# Minibinder mutations against a histidine kinase

The target is a histidine kinase, or possibly a single domain of one.

Target sequence: MNLGELVKKKGAEVFSVKAKNTVATALVAMNEKHIGAMLVLDEEGKLAGIITERDLLMVCHKCGEVKYVHELMTAKDKLFCLNPKDSIQDAMKLMTSKKVRHLPILEGDALVGIVSIGDIVKELLEEVEQENKYLNEYITGQNI

Starting binder sequence: SEIEELVEAIKEKIEAYAEENSDWDEVAEWVEENGKEIVEELQEELGINLYISDEKKKEIMGYIALLKGQEEEEPNQ

Here is the predicted structure of the unmutated complex.
């Protein structure tokens, strides 16, 4: 399974905020959706960066000096991204070597989605369940 | 589900080891060296009869440990 297929399977809905949104807006959205990271989009809808729960925790440390998402986010030019044709193994290797939890999936400049370590673990576990289902159906059919 | 029960047991085992060692590089090393055996022991303790290949056992342990370790280190991405 490649990353494009994984994104489609998990649901193509990508939670995002605009770079010009306030940090308060991002905090509310992240809390309401129970998510640890959001993509940041520019005015044209292109990927501008990622903002995480860790970034939002830093707002309290700065005592209100940061007002807008683009001031706090990890900008696109510092992000590690992959292509929808890349494999789950490619994503795992990159997450391990670069110590990142989320990978935007891009095809050229087009945002396809986002993949997390949690998404990959869920897929690995579903593969185990599927293999056992096939084995059980084979064994049960033979033991009639 | 049995896989969910196994995953929770894996998480608890990794957290217990991490509390004693504090260094996630040591946790990662422990998981790499012992991951297969840990999964087999947990399956036996829980009475779980899922077939999981040796390679998949190591992958599941490794990536769950990676997930737990990154939660503690708070990466920017």
């Amino acid at each position: 399974m490649n990353l494009g297929e994984l994104v489609k399977k998990k649901g193509a809905e990508v939670f995002s905020v605009k770079a010009k949104n306030t940090v308060a807006t991002a905090l509310v959205a992240m809390n309401e959706k129970h998510i640890g990271a959001m993509l940041v989009l520019d005015e044209e809808g292109k990927l501008a960066g990622i903002i995480t729960e860790r970034d939002l925790l830093m707002v309290c440390h700065k005592c209100g000096e940061v007002k807008y998402v683009h001031e706090l986010m990890t900008a696109k030019d510092k992000l590690f991204c992959l292509n929808p044709k890349d494999s789950i193994q490619d994503a795992m290797k990159l997450m391990t070597s670069k110590k990142v939890r989320h990978l935007p999936i891009l095809e050229g400049d087009a945002l396809v989605g986002i993949v997390s370590i949690g998404d990959i673990v869920k897929e690995l576990l579903e593969e185990v369940e599927q293999e056992n289902k096939y084995l059980n159906e084979y064994i049960t059919g033979q033991n009639i | 589900s049995e896989i969910e029960e196994l995953v929770e047991a894996i998480k608890e085992k990794i957290e217990a080891y991490a509390e004693e060692n504090s260094d996630w590089d040591e946790v990662a090393e422990w998981v790499e060296e012992n991951g297969k055996e840990i999964v087999e022991e947990l399956q036996e303790e829980l009475g779980i009869n899922l077939y999981i290949s040796d390679e998949k056992k190591k992958e599941i342990m490794g990536y769950i440990a990676l997930l737990k370790g990154q939660e503690e280190e708070e990466p920017n991405q």

All structures and binding effects described here are model predictions and should not be taken as experimental findings.

## E73->Y

Binder E73, in helix 3, had no steady contact with the target. The model said that E73->Y left the interface about as strong as before, so the starting design remained the current lead. The tyrosine only grazed target K99, probably burying too little surface to matter. Nearby, binder Q77 gained packing against target H102, while binder E74 and N76 lost hydrogen bonds to target R54.

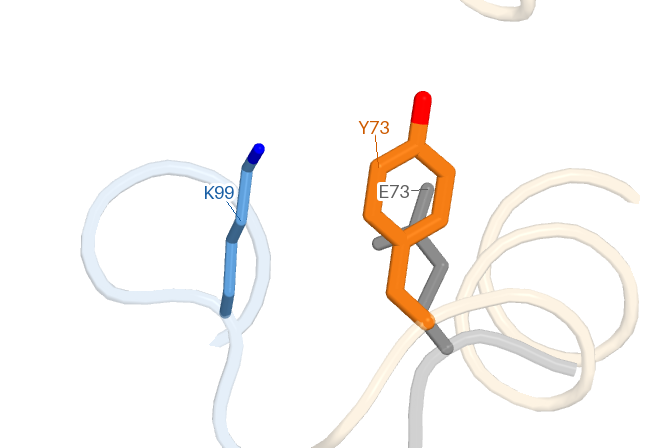
E73->Y beside target K99, with the old side chain in gray, the new one in orange and the target in blue. Each close-up shows one of several predicted models, with close polar atoms joined by dashes; a bond that most other predictions lack is treated as absent in the text.

## Q77->K

The binder's last residue, Q77, packed against target I50, L79 and V100 and hydrogen-bonded to the backbone of target F80, R101 and H102. The binder bearing Q77->K was predicted to stick less well than the current lead and was dropped. Lysine found no steady contact, and binder P75 and N76 lost contacts with target R101 and T74. A glutamine amide can both donate and accept hydrogen bonds, whereas lysine's charged tip only donates, which may explain why the tail loosened.

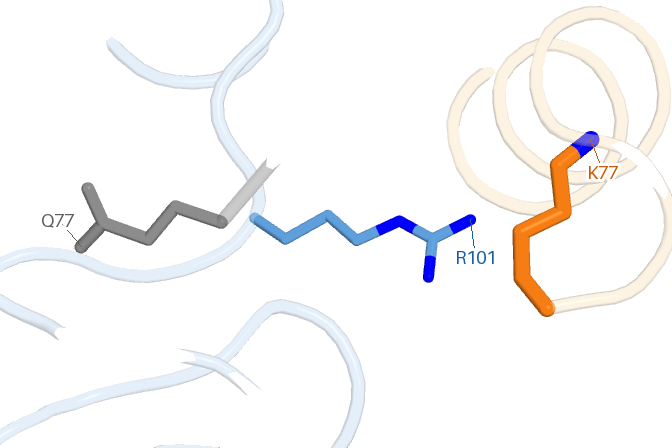
Q77->K near target R101, with the old binder laid onto the new pose.

## Q70->L

Binder Q70, in helix 3, rested against target R101. Given Q70->L, the variant was expected to surpass the current lead in binding, and it took over that role. Leucine kept the R101 contact and added target K99, although binder N76 lost its hydrogen bond to target R54. Lysine and arginine have long aliphatic stems beneath their charges, and these probably suited a hydrocarbon partner better than an amide.

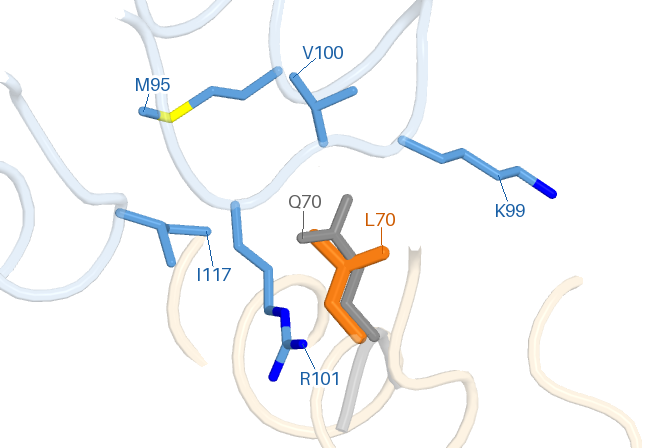
Q70->L among target M95, K99, V100, R101 and I117.

## I52->D and P75->S

Binder I52, in the loop before helix 3, packed against target V128. Binder P75, in the tail, lay against target R101 and made a backbone hydrogen bond to it. The predicted verdict on I52->D with P75->S was strongly detrimental, and the pair was discarded. The model could no longer place the binder with confidence. Aspartate put a charge at a hydrophobic contact and serine removed proline's rigidity, so either could have been responsible.

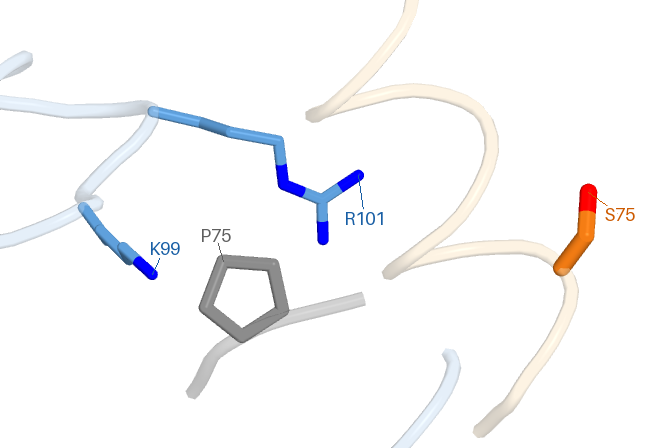
P75->S near target K99 and R101, with the variant laid onto the earlier design's pose.

## L70->V

Binder L70 lay against target K99 and R101. In terms of predicted binding, L70->V was a step backward from the current lead, so leucine stayed. Valine kept R101 and touched target I117 but lost K99. Its shorter reach was a likely cause, and its β-branched shape is also less favorable in a helix.

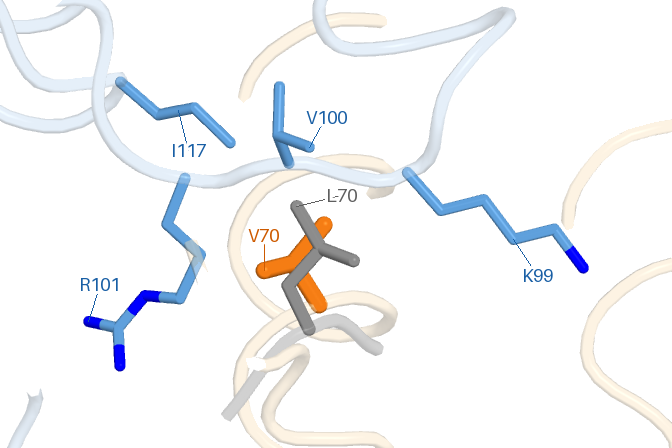
L70->V among target K99, V100, R101 and I117.

## D25->L and L70->A

Binder D25, in helix 2, only brushed target K99, while binder L70 packed against both K99 and target R101. The variant combining D25->L and L70->A was classed as sharply reducing predicted affinity and was set aside. L25 made no steady contact, and A70 retained only R101. This fitted the idea that position 70 needed reach, but the loss of an acidic group near K99 may also have contributed.

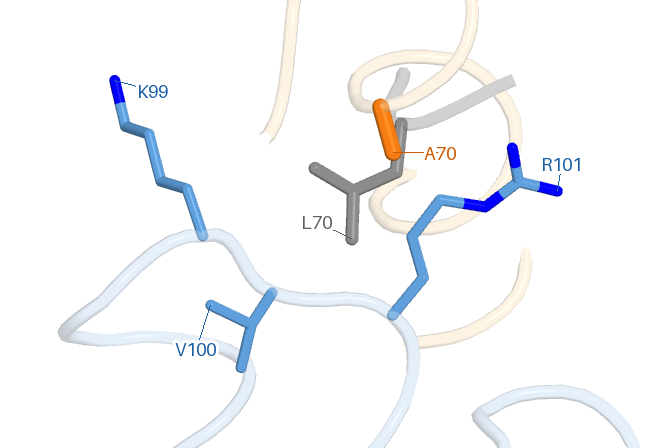
L70->A beside target K99, V100 and R101.

## E73->S

In the current lead, binder E73 made only glancing contact with target K99. According to the model, E73->S left binding essentially intact, and the lead was unchanged. Serine had no steady partner, and binder E74 stopped packing against target R54. With both a large aromatic and a small polar replacement tolerated, position 73 appeared to be peripheral.

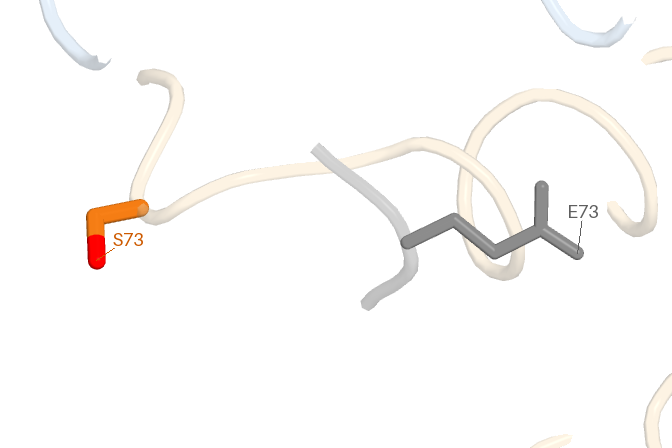
E73->S, with the old binder laid onto the new pose and no target residue close enough to draw.

## E59->W and E73->Y

Binder E59, in helix 3, grazed target L124, and binder E73 grazed target K99. The binder bearing E59->W and E73->Y was predicted to stick far worse than the current lead and went no further. No reliable binding pose emerged. Because E73->Y had been neutral in the starting design, suspicion fell on the tryptophan, whose bulk may have crowded the interface. It was never tested alone, however.

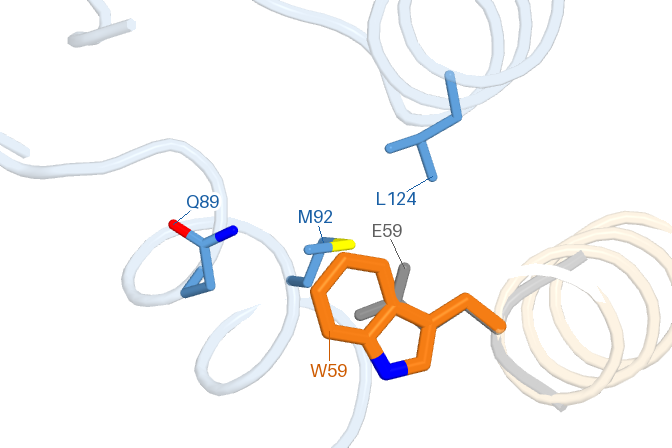
E59->W near target Q89, M92 and L124.

## I3->Y

Binder I3, in helix 1, packed against target L125 and E129. Given I3->Y, the variant was expected to fall short of the current lead in binding and was not kept. Tyrosine touched target V128 and E129 but lost L125, while binder E59 gained a hydrogen bond to target Q89. The flat ring probably fitted against L125 less well than a compact aliphatic side chain.

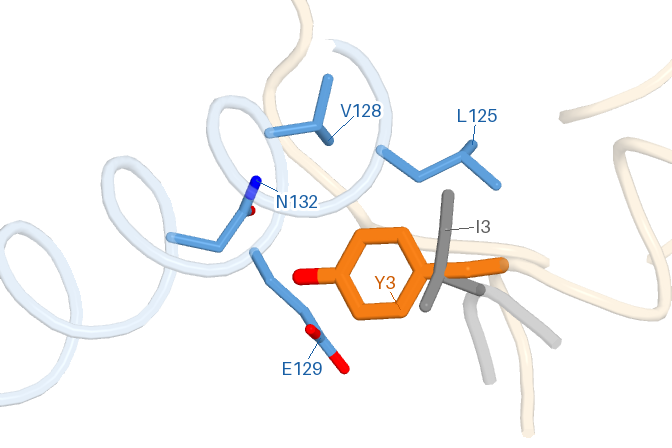
I3->Y beside target L125, V128, E129 and N132.

## I60->F

Binder I60, in helix 3, also packed against target L125. The model judged I60->F highly detrimental to binding, and it was rejected. The resulting pose was too uncertain to interpret. Phenylalanine preserved the hydrophobic character, so size or shape was the likelier problem, with a rigid ring perhaps preventing the helices from settling together.

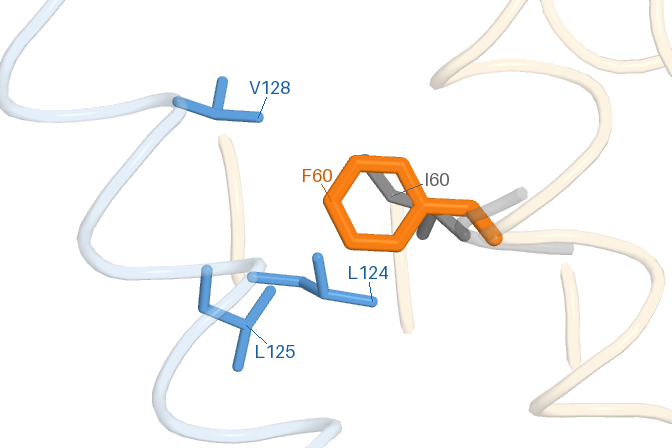
I60->F near target L124, L125 and V128.

## L50->G

Binder L50, in the loop before helix 3, rested on target N132. For predicted binding, L50->G was a large step backward, and the current lead stood. The model found no convincing placement for this variant. Glycine removed the packing side chain and probably made the loop more flexible. That could also have disturbed the neighboring binder Y51, whose backbone had hydrogen-bonded to N132 in the starting design.

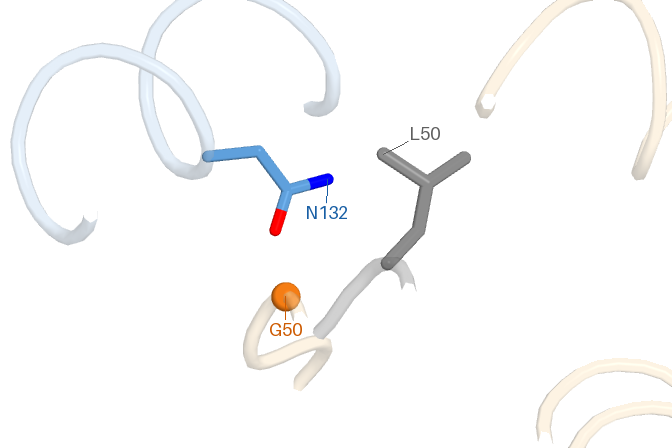
L50->G beside target N132.

## L66->Y and P75->W

Binder L66, in helix 3, packed against target M95, T96 and I117, and binder P75 held target R101 through packing and a backbone hydrogen bond. Together, L66->Y and P75->W were classed as greatly reducing predicted affinity, and neither was retained.

Y66 kept I117 but traded M95 and T96 for target K99 and a hydrogen bond to the backbone of target V100. W75 had no steady contact. Binder L70 also lost K99, and binder Q77 lost a backbone hydrogen bond to target H102. The larger rings seemed to disrupt both the helix and tail contacts, but their separate effects remained unknown.

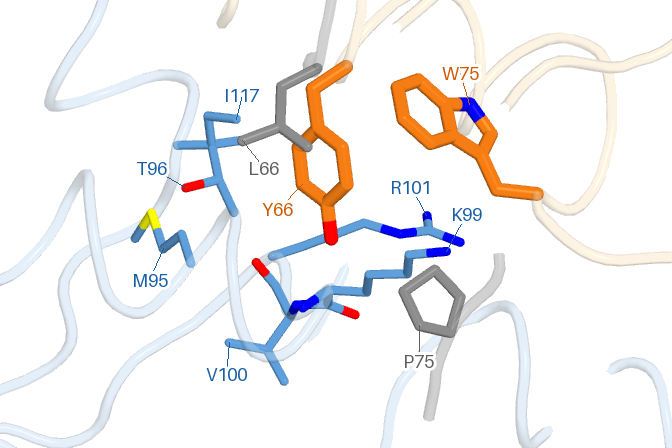
L66->Y and P75->W with target M95, T96, K99, V100, R101 and I117.

## L50->F

Binder L50 still packed against target N132 in the current lead. The model said that L50->F weakened the interface, so leucine was kept. Phenylalanine touched the same residue, and the contacts did not explain the decline. Taken with the glycine variant, the result suggested a preference for a medium-sized aliphatic side chain here.

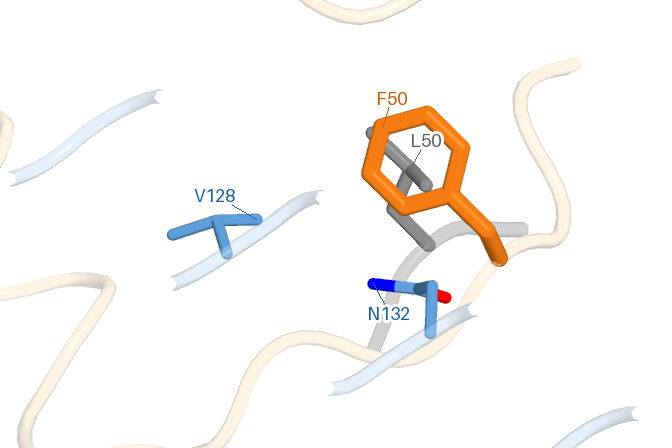
L50->F beside target V128 and N132.

## I3->L and I60->L

Binder I3 and I60 both packed against target L125, with I3 also reaching target E129. The binder bearing I3->L and I60->L was predicted to stick better and became the current lead. L3 kept its partners and added target V128, while L60 shifted to target L124. Binder K56 gained packing against target E131, and binder L66 lost target I117.

Leucine has the same volume as isoleucine but branches farther from the backbone and is more favorable in helices. It may therefore have refined the fit without the bulk of the aromatics tried at these positions. Neither mutation could be credited alone.

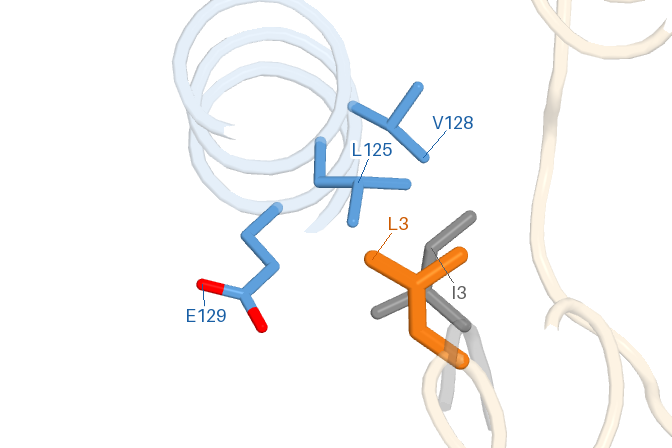
I3->L beside target L125, V128 and E129.

## Y63->M

Binder Y63, in the middle of helix 3, packed against target M92, I120 and L124. Given Y63->M, the variant was expected to bind better than the current lead, which it replaced. Methionine kept M92 and I120 but gave up L124. Around it, binder K56, E59 and L60 gained packing against target V128, M92 and L125, respectively, although K56 lost its packing and salt bridge with target E131. The slimmer, more flexible side chain probably let the whole helix seat more snugly.

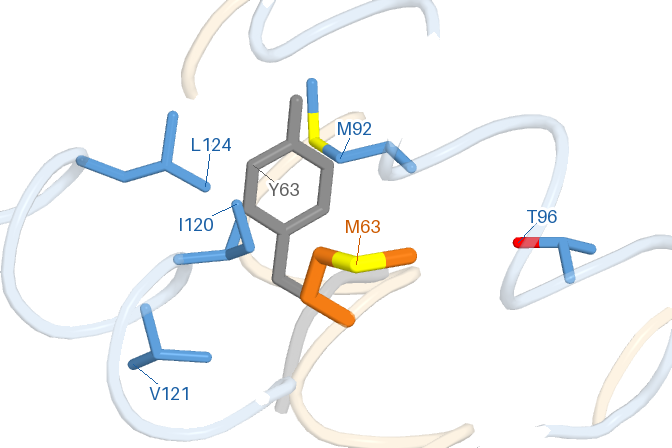
Y63->M among target M92, T96, I120, V121 and L124.

## L67->E and E71->D

In helix 3, binder L67 packed against target I117, while binder E71 had no steady partner. The model found L67->E with E71->D inconsequential for binding, and the current lead stayed. Both new residues formed salt bridges with target R101, and E67 still touched I117, but binder E74 lost its packing against target R54. The cost of stripping water from the charges, or the loss of leucine's hydrophobic surface, may have offset the new ion pairs.

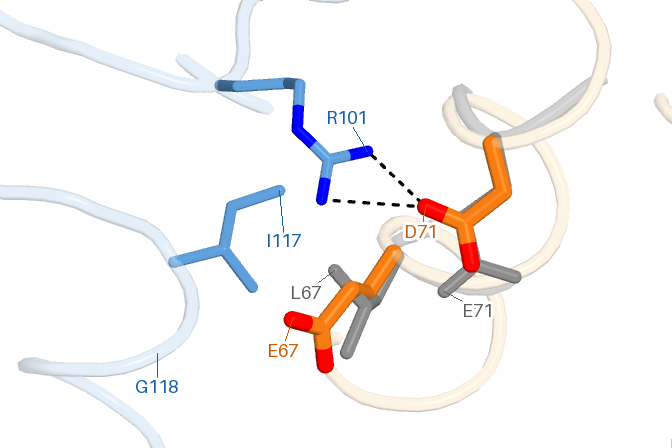
L67->E and E71->D near target R101, I117 and G118.

## L66->I

Binder L66 packed against target M95, T96 and I117 in the current lead. In terms of predicted binding, L66->I was a step backward and was not adopted. Isoleucine kept T96 and I117 but lost M95, as tyrosine had. Binder I64 also lost target V121, while binder L70 gained a backbone hydrogen bond to target R101. Branching nearer the backbone probably put M95 out of reach and nudged the helix.

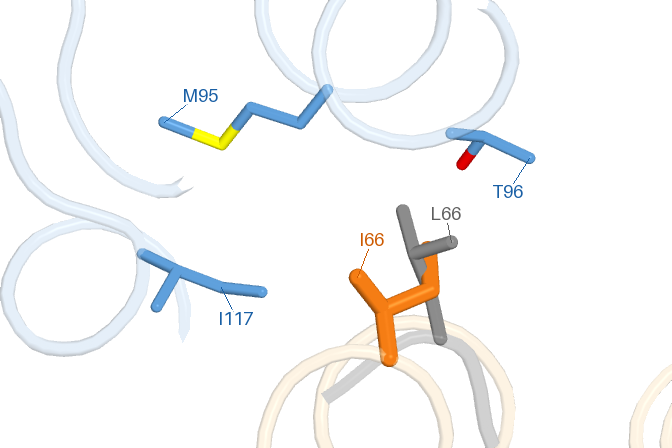
L66->I beside target M95, T96 and I117.

## The final design

The best design overall was the lead established by Y63->M, which also carried Q70->L, I3->L and I60->L. Its interface was modelled with confidence, and its predicted binding was far better than that of the starting design.

Final binder sequence: SELEELVEAIKEKIEAYAEENSDWDEVAEWVEENGKEIVEELQEELGINLYISDEKKKELMGMIALLKGLEEEEPNQ

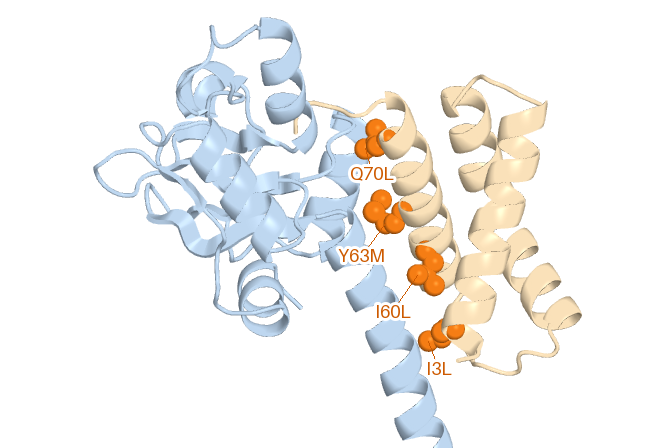
The final complex, with the target in pale blue, the binder in pale orange and the side chains that differ from the start as orange spheres.

## What the target wants from a binder

The predictions favored aliphatic side chains along the target's hydrophobic helical face. Binder L3, V7, I52 and L60 covered target L124, L125 and V128, while binder I64 met target V121. A flexible methionine at binder position 63 suited target M92 and I120. Leucine was preferred at binder position 66 against target M95, T96 and I117, at 70 against target K99, V100 and R101, and at 50 against target N132.

Polar contacts framed this surface. The model favored glutamine over lysine at binder position 77, where it hydrogen-bonded to the backbone of target F80, R101 and H102. Binder D25, K56 and E74 formed salt bridges with target K99, E127 and R54, respectively, although their individual value was not isolated. Binder position 73 tolerated varied side chains, and extra acidic contacts to target R101 brought no predicted gain.

The predictions argued against aromatics at binder positions 3, 50 and 60, glycine at 50, isoleucine at 66 and valine at 70. Replacing binder D25, I52, E59 or P75, or putting tyrosine at 66 or alanine at 70, also looked risky, though that evidence came only from paired mutations.